# Designing a nanobody against the C-terminal helices of a DUF1816 protein

The surface this nanobody covered was a largely helical stretch at the C-terminus of the DUF1816 domain-containing protein from Acaryochloridaceae cyanobacterium RU_4_10. It mixed aliphatic and aromatic side chains with acidic and basic ones.

Target sequence: MTLTLDDRQSILSVGWWLEVGATHPLRISYFGPFEDHTAAECAKHEFLEDFEHEKANIVYARARLCEPRQRVIYENELTIEDLKTSPPTFFEALVMR

Starting nanobody (VHH, 121 residues): EVQLVESGGGLVQAGGSLRLSCAASGRTDSIYIIGWFRQAPGKERTFVARIIWDDDSTYYADSVKGRFTISRDNAKNTVYLQMNSLKPEDTAIYYCAAQLITEGGRLTPYWGQGTQVTVSS

The structures were computed rather than measured, so read every effect on binding as a prediction. Numbering is sequential along each chain and follows no antibody scheme. In each round, a script made changes to the template, meaning the best binder up to that point.

## Round 1: Pro109Asp

Following Pro109Asp, the binder was predicted to bind more weakly, and the starting design remained the template. Pro109 in CDR3 had rested against target Val95, whereas the aspartate variant could not be placed reliably on the target. A charge was probably a poor partner for that nonpolar side chain.

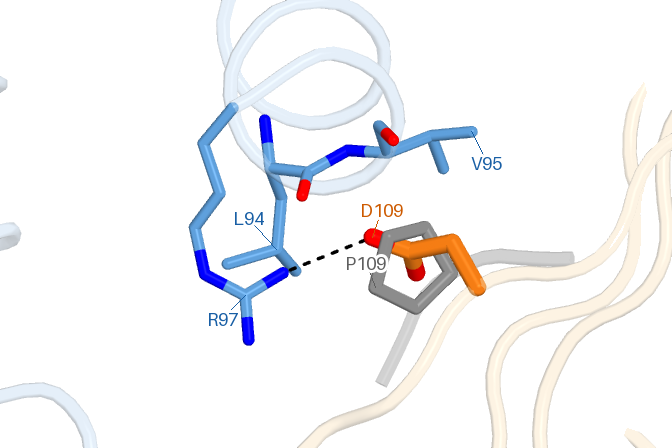
Pro109Asp is shown with the old side chain in gray, the new one in orange, and target Leu94, Val95 and Arg97 in blue. Each close-up shows one of several predicted models, with close polar atoms joined by dashes; some don't hold up in repeat predictions, and the text doesn't count them.

## Round 2: Tyr32Trp, Ile52Asn and Ala97Tyr

If tested, the combination of Tyr32Trp, Ile52Asn and Ala97Tyr would be expected to come out ahead of the template, so it was carried forward. In CDR1, Trp32 kept the tyrosine's contacts with target Ile80 and Leu83 and also reached Leu78 and Thr79. Asn52 in CDR2 lay against target Lys84, as the isoleucine had. In CDR3, Tyr97 settled against target Phe91 and Val95, which alanine had only grazed.

Elsewhere, binder Arg50 and Tyr59 gained hydrogen bonds to the target backbone at Leu83 and Lys84, respectively, and binder Asp54 met target Ile80. Tyr59 left target Pro88, and binder Pro109 left target Val95. The larger rings plausibly buried more nonpolar surface, although this round could not separate the changes.

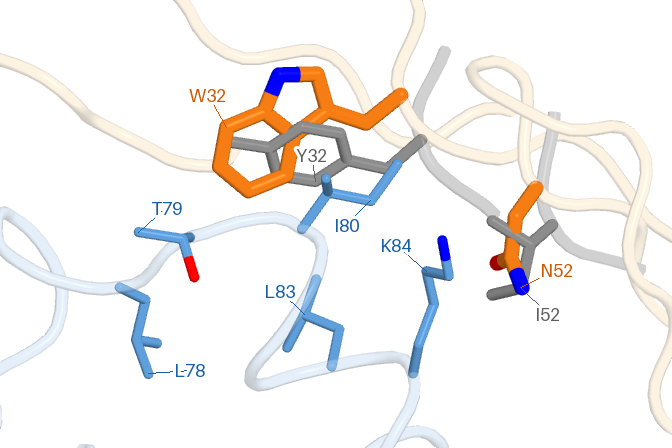
Tyr32Trp and Ile52Asn are shown with target Leu78, Thr79, Ile80, Leu83 and Lys84.

## Round 3: Ile33Leu, Tyr97His and Gly104Glu

Where Ile33Leu, Tyr97His and Gly104Glu were made, predicted affinity fell sharply, and the set was dropped. Ile33 in CDR1 had touched target Leu83 and Phe91, binder Tyr97 had covered Phe91 and Val95, and Gly104 in CDR3 had brushed target Asn76. The variant had no dependable binding orientation. Disturbing the cover over Phe91 was one possible cause, but no single change could be blamed.

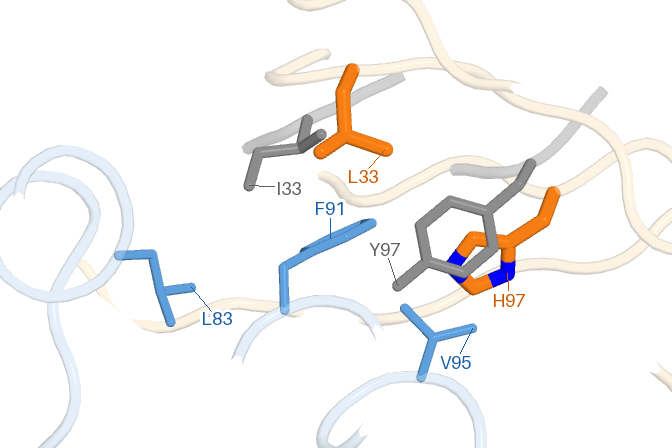
Tyr97His and Ile33Leu are shown with target Leu83, Phe91 and Val95.

## Round 4: Ile101Met

Following Ile101Met, the binder was predicted to bind more strongly, and it became the template. Neither side chain at this CDR3 position made lasting contact with the target, so the contacts did not explain the gain.

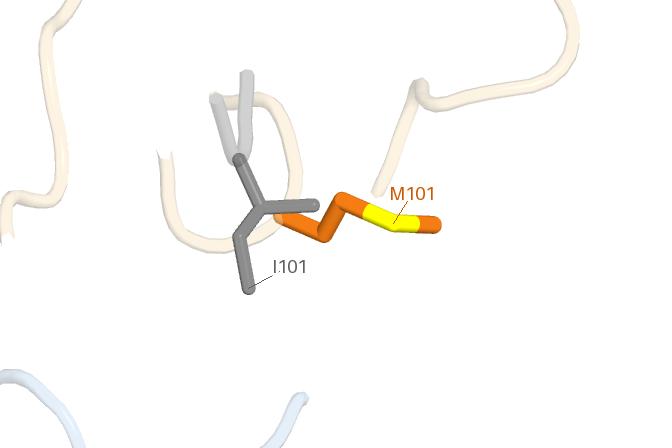
Ile101Met is shown with no target residue near enough to draw.

## Round 5: Asp56Gly, Gln99Val and Leu100Val

If tested together, Asp56Gly, Gln99Val and Leu100Val would be expected to beat the template, and all were kept. In CDR3, Gln99 had only skimmed target Leu83 and Leu94, while Val99 sat against Phe91 and Leu94. Binder positions 56 in CDR2 and 100 in CDR3 had no consistent target contact before or after.

Binder Phe37 lost target Phe91, and binder Leu107 lost its packing against target Glu75. A compact nonpolar residue at 99 may have suited this patch better than an amide, but its contribution was not isolated.

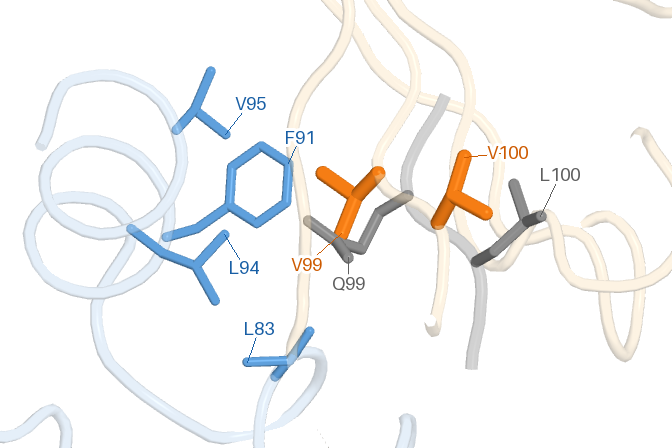
Gln99Val and Leu100Val are shown with target Leu83, Phe91, Leu94 and Val95.

## Round 6: Pro109Phe

Where Pro109Phe was made, computed affinity dropped steeply, so proline stayed. The phenylalanine kept the contact with target Val95 and added Leu94. Binder Phe37 regained target Phe91, the backbone of binder Phe47 hydrogen-bonded to target Glu92, and binder Arg50 bonded to the backbone of target Ser86.

However, binder Val99 lost target Phe91 and Leu94, and binder Leu107 lost its backbone hydrogen bond to target Glu75. The bulky ring may have displaced its CDR3 neighbors, costing more than the new contacts returned.

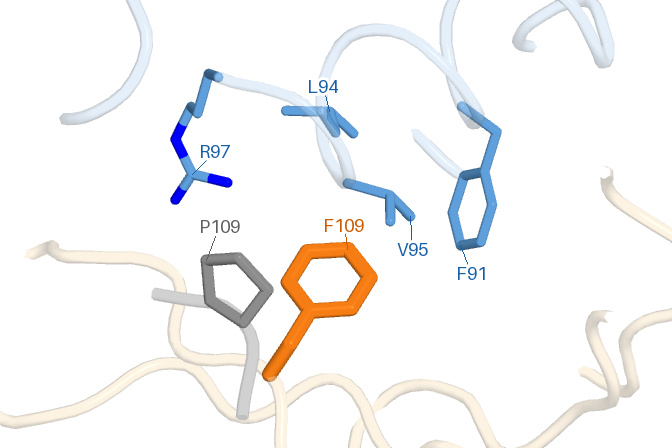
Pro109Phe is shown with target Phe91, Leu94, Val95 and Arg97.

## Round 7: Trp32Tyr

Following Trp32Tyr, modeled binding was far weaker, and the change was rejected. Tryptophan had spanned target Leu78, Thr79, Ile80 and Leu83, but tyrosine reached only Ile80. The backbone hydrogen bond from binder Leu107 to target Glu75 also disappeared. This reversal isolated one change from round 2 and suggested that the broad indole ring mattered, at least in the current template.

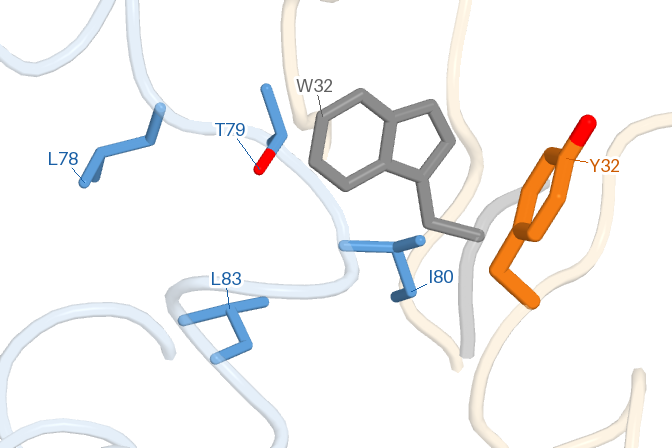
Trp32Tyr is shown with target Leu78, Thr79, Ile80 and Leu83.

## Round 8: Arg50Leu

If tested, Arg50Leu would be expected to land far behind the template, so arginine stayed. Leucine at this CDR2 position still touched target Phe91, but its side chain could not donate arginine's hydrogen bond to the backbone of target Leu83.

Binder Asn52 also lost target Lys84, and binder Asp54 lost both target Ile80 and a salt bridge to Lys84. Contacts regained by binder Phe37 with target Phe91 and binder Leu107 with target Glu75 did not compensate. Arginine probably helped hold CDR2 against the target.

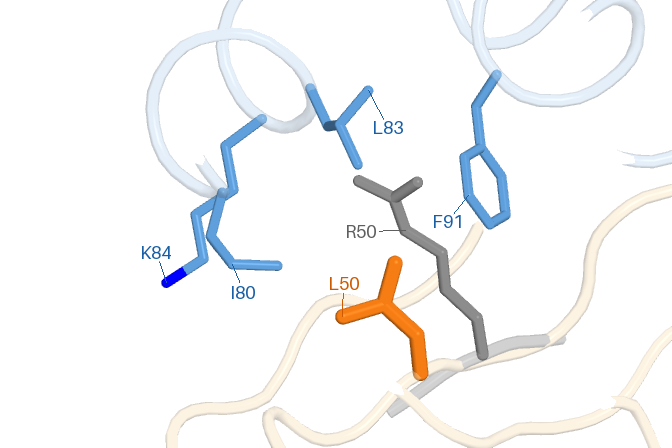
Arg50Leu is shown with target Ile80, Leu83, Lys84 and Phe91.

## Round 9: Trp32Ile

Where Trp32Ile was made, predicted affinity fell a long way, and the template stood. Isoleucine retained target Ile80 but gave up Leu78, Thr79 and Leu83, while binder Asp54 lost its contact with Ile80. Hydrophobicity alone was apparently insufficient without tryptophan's reach.

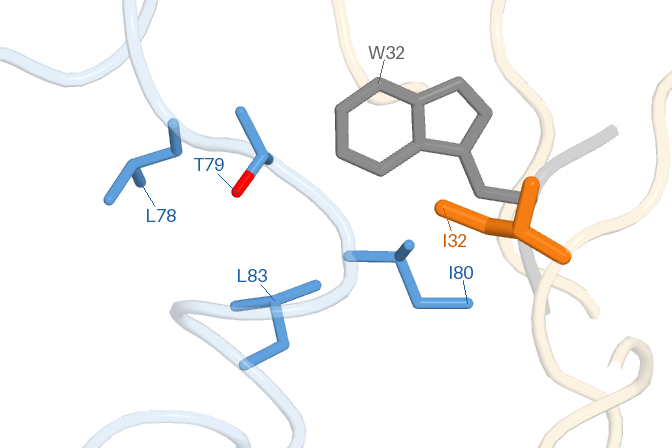
Trp32Ile is shown with target Leu78, Thr79, Ile80 and Leu83.

## Round 10: Ser57Leu, Tyr59Ser and Val99Tyr

Following Ser57Leu, Tyr59Ser and Val99Tyr, the binder was predicted to bind much more weakly, and none was kept. In CDR2, Ser57 had lightly touched target Lys84, while Tyr59 had leaned on that lysine and hydrogen-bonded to its backbone. Binder Val99 had contacted target Phe91 and Leu94. No trustworthy complex emerged, so crowding at 99 and loss of the ring at 59 remained only candidate explanations.

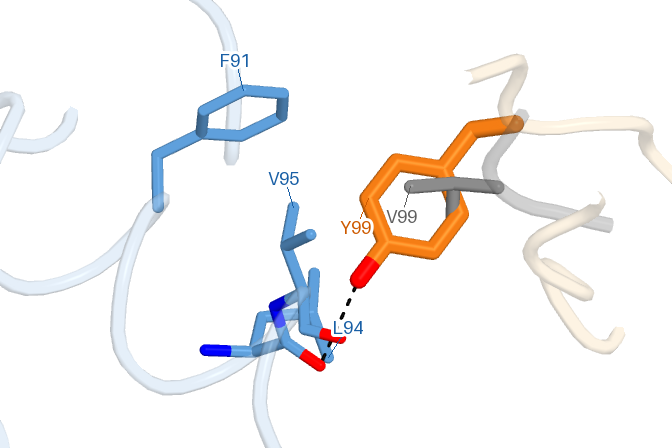
Val99Tyr is shown with target Phe91, Leu94 and Val95.

## Round 11: Asp54Leu

If tested, Asp54Leu would be expected to trail the template by a wide margin, so it was discarded. Leucine preserved this CDR2 position's contact with target Ile80 but removed the salt bridge to target Lys84, and binder Asn52 lost that lysine too.

Binder Phe37 regained target Phe91, and hydrogen bonds formed from the binder's Phe47 backbone to target Glu92 and from binder Arg50 to the target's Lys84 backbone. The charge pair seemed to be worth more than these gains.

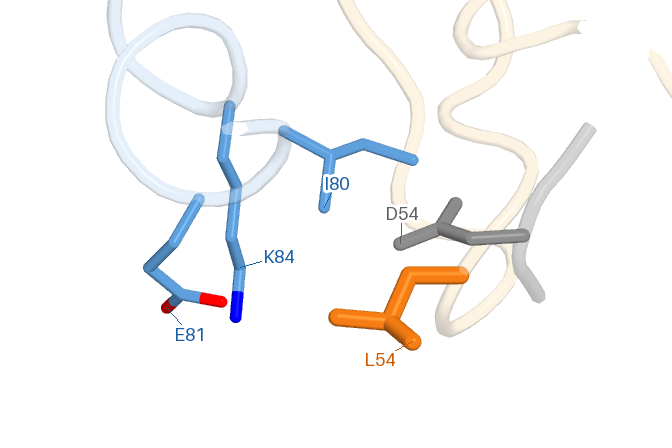
Asp54Leu is shown with target Ile80, Glu81 and Lys84.

## Round 12: Tyr97Arg

Where Tyr97Arg was made, computed affinity declined, and tyrosine stayed. The new arginine touched target Val95 but no longer Phe91, although binder Phe37 picked up Phe91 and binder Asp54 added packing against target Lys84. A flexible, charged side chain was probably a poorer cover for this nonpolar patch than an aromatic ring.

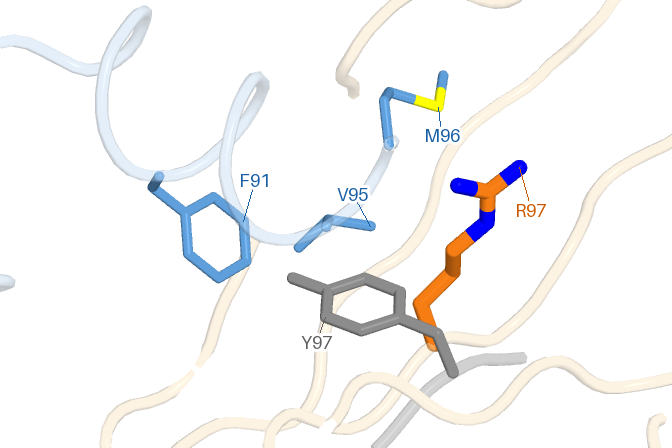
Binder Tyr97Arg is shown with target Phe91, Val95 and Met96.

## Round 13: Tyr97Arg, Gly104Gln and Leu107Gln

Following Tyr97Arg, Gly104Gln and Leu107Gln, predicted binding was far weaker, and the template was retained. Besides replacing the ring over target Phe91 and Val95 and the glycine near target Asn76, these CDR3 changes removed a leucine that had nestled against target Leu78 and Leu94. Its backbone had hydrogen-bonded to Glu75 and to the target's own Arg97.

The variant's placement was uncertain. A polar side chain at 107 may have loosened the loop, but that change was not tried alone.

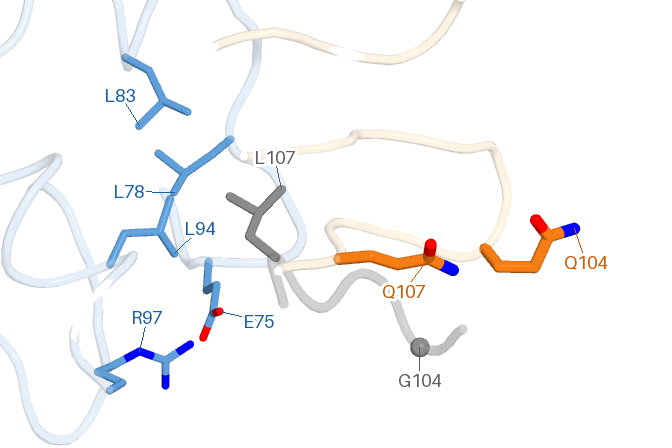
Leu107Gln and Gly104Gln are shown with target Glu75, Leu78, Leu83, Leu94 and Arg97.

## Round 14: Ser57Asp, Tyr59Trp and Tyr97Arg

If tested together, Ser57Asp, Tyr59Trp and Tyr97Arg would be expected to finish far behind the template, so they were dropped. Binder Ser57 and Tyr59 had adjoined target Lys84, and binder Tyr97 had covered target Phe91 and Val95. The variant gave no reliable bound arrangement. Since Tyr97Arg alone had cost less, the CDR2 changes probably added to the damage, even with an acid introduced near the lysine.

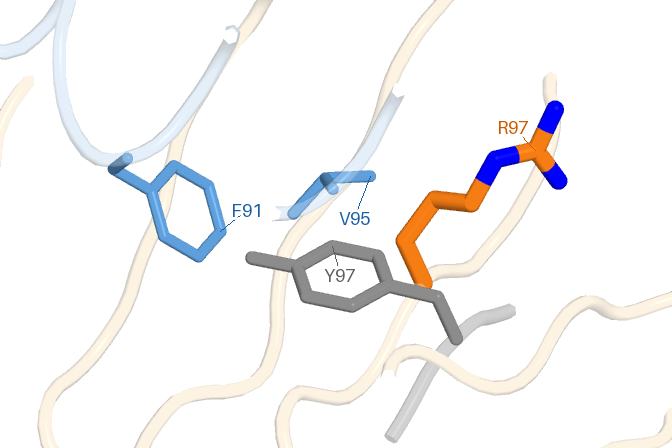
Binder Tyr97Arg is shown with target Phe91 and Val95.

## Round 15: Trp32Phe

Where Trp32Phe was made, modeled affinity dropped sharply, and tryptophan stayed. Phenylalanine held target Ile80 but lost Leu78, Thr79 and Leu83, and binder Leu107 lost its backbone hydrogen bond to target Glu75. With tyrosine and isoleucine faring similarly, the likeliest reading was that this site rewarded the indole's size and shape.

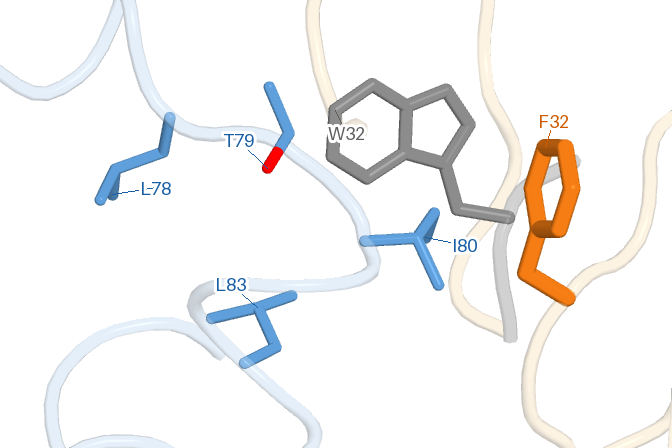
Trp32Phe is shown with target Leu78, Thr79, Ile80 and Leu83.

## Round 16: Ile34Thr

Following Ile34Thr, the binder was predicted to bind more strongly, and the change was kept. Neither residue at this CDR1 position engaged the target consistently, but neighboring binder Ile33 gained contact with target Ile80. The benefit may have come indirectly, through an adjustment of the loop.

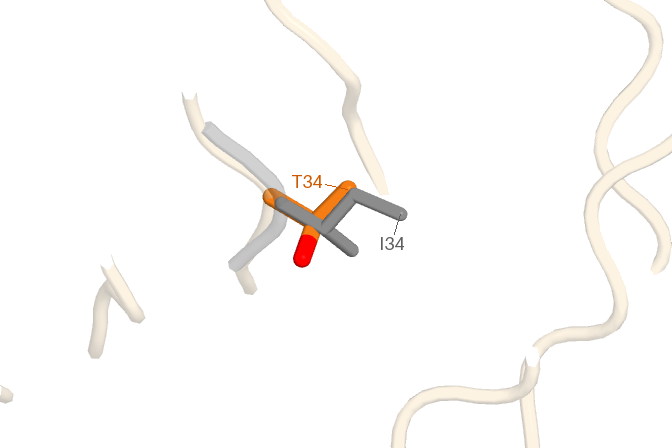
Ile34Thr is shown with no target residue near enough to draw.

## The resulting design

Best design overall: EVQLVESGGGLVQAGGSLRLSCAASGRTDSIWITGWFRQAPGKERTFVARINWDDGSTYYADSVKGRFTISRDNAKNTVYLQMNSLKPEDTAIYYCYAVVMTEGGRLTPYWGQGTQVTVSS

It carried Tyr32Trp, Ile34Thr, Ile52Asn, Asp56Gly, Ala97Tyr, Gln99Val, Leu100Val and Ile101Met. Its predicted binding was far better than that of the starting design, and its interface was modeled with confidence.

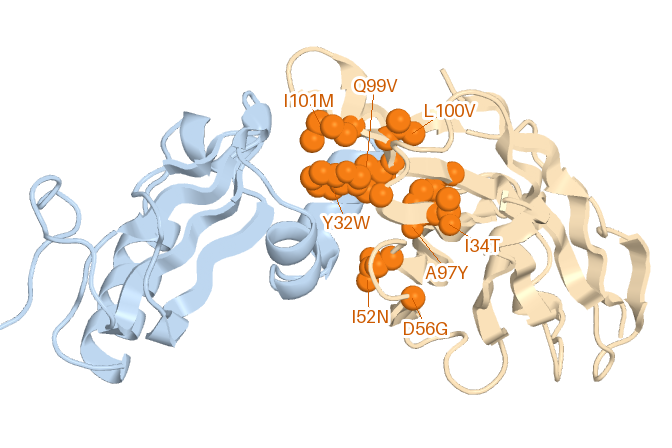
The whole final complex is shown with the target in pale blue, the binder in pale orange, and side chains that differ from the start as orange spheres.

## What this target wants from a binder

Over target Leu78 to Leu83, the predictions favored tryptophan at binder position 32, with Ile33 alongside. Around target Leu83 and Lys84, they favored polar partners: Arg50 to bond to the backbone and Asp54 to pair with the lysine. Binder Asp55 also formed a salt bridge there but was never varied.

Over target Phe91, Leu94 and Val95, the favored binder combined an aromatic Tyr97, a compact Val99, a nonpolar Leu107 and Pro109, although the evidence for 99 and 107 came only from grouped changes. The untested framework residues Phe37, Arg45, Phe47 and Trp111 completed the cover of that helix. Positions without steady contact also deserved attention, as Thr34 and Met101 showed.

The predictions argued against smaller side chains at binder position 32, leucine in place of the charges at 50 and 54, arginine at 97, and an acid or a bulky ring at 109.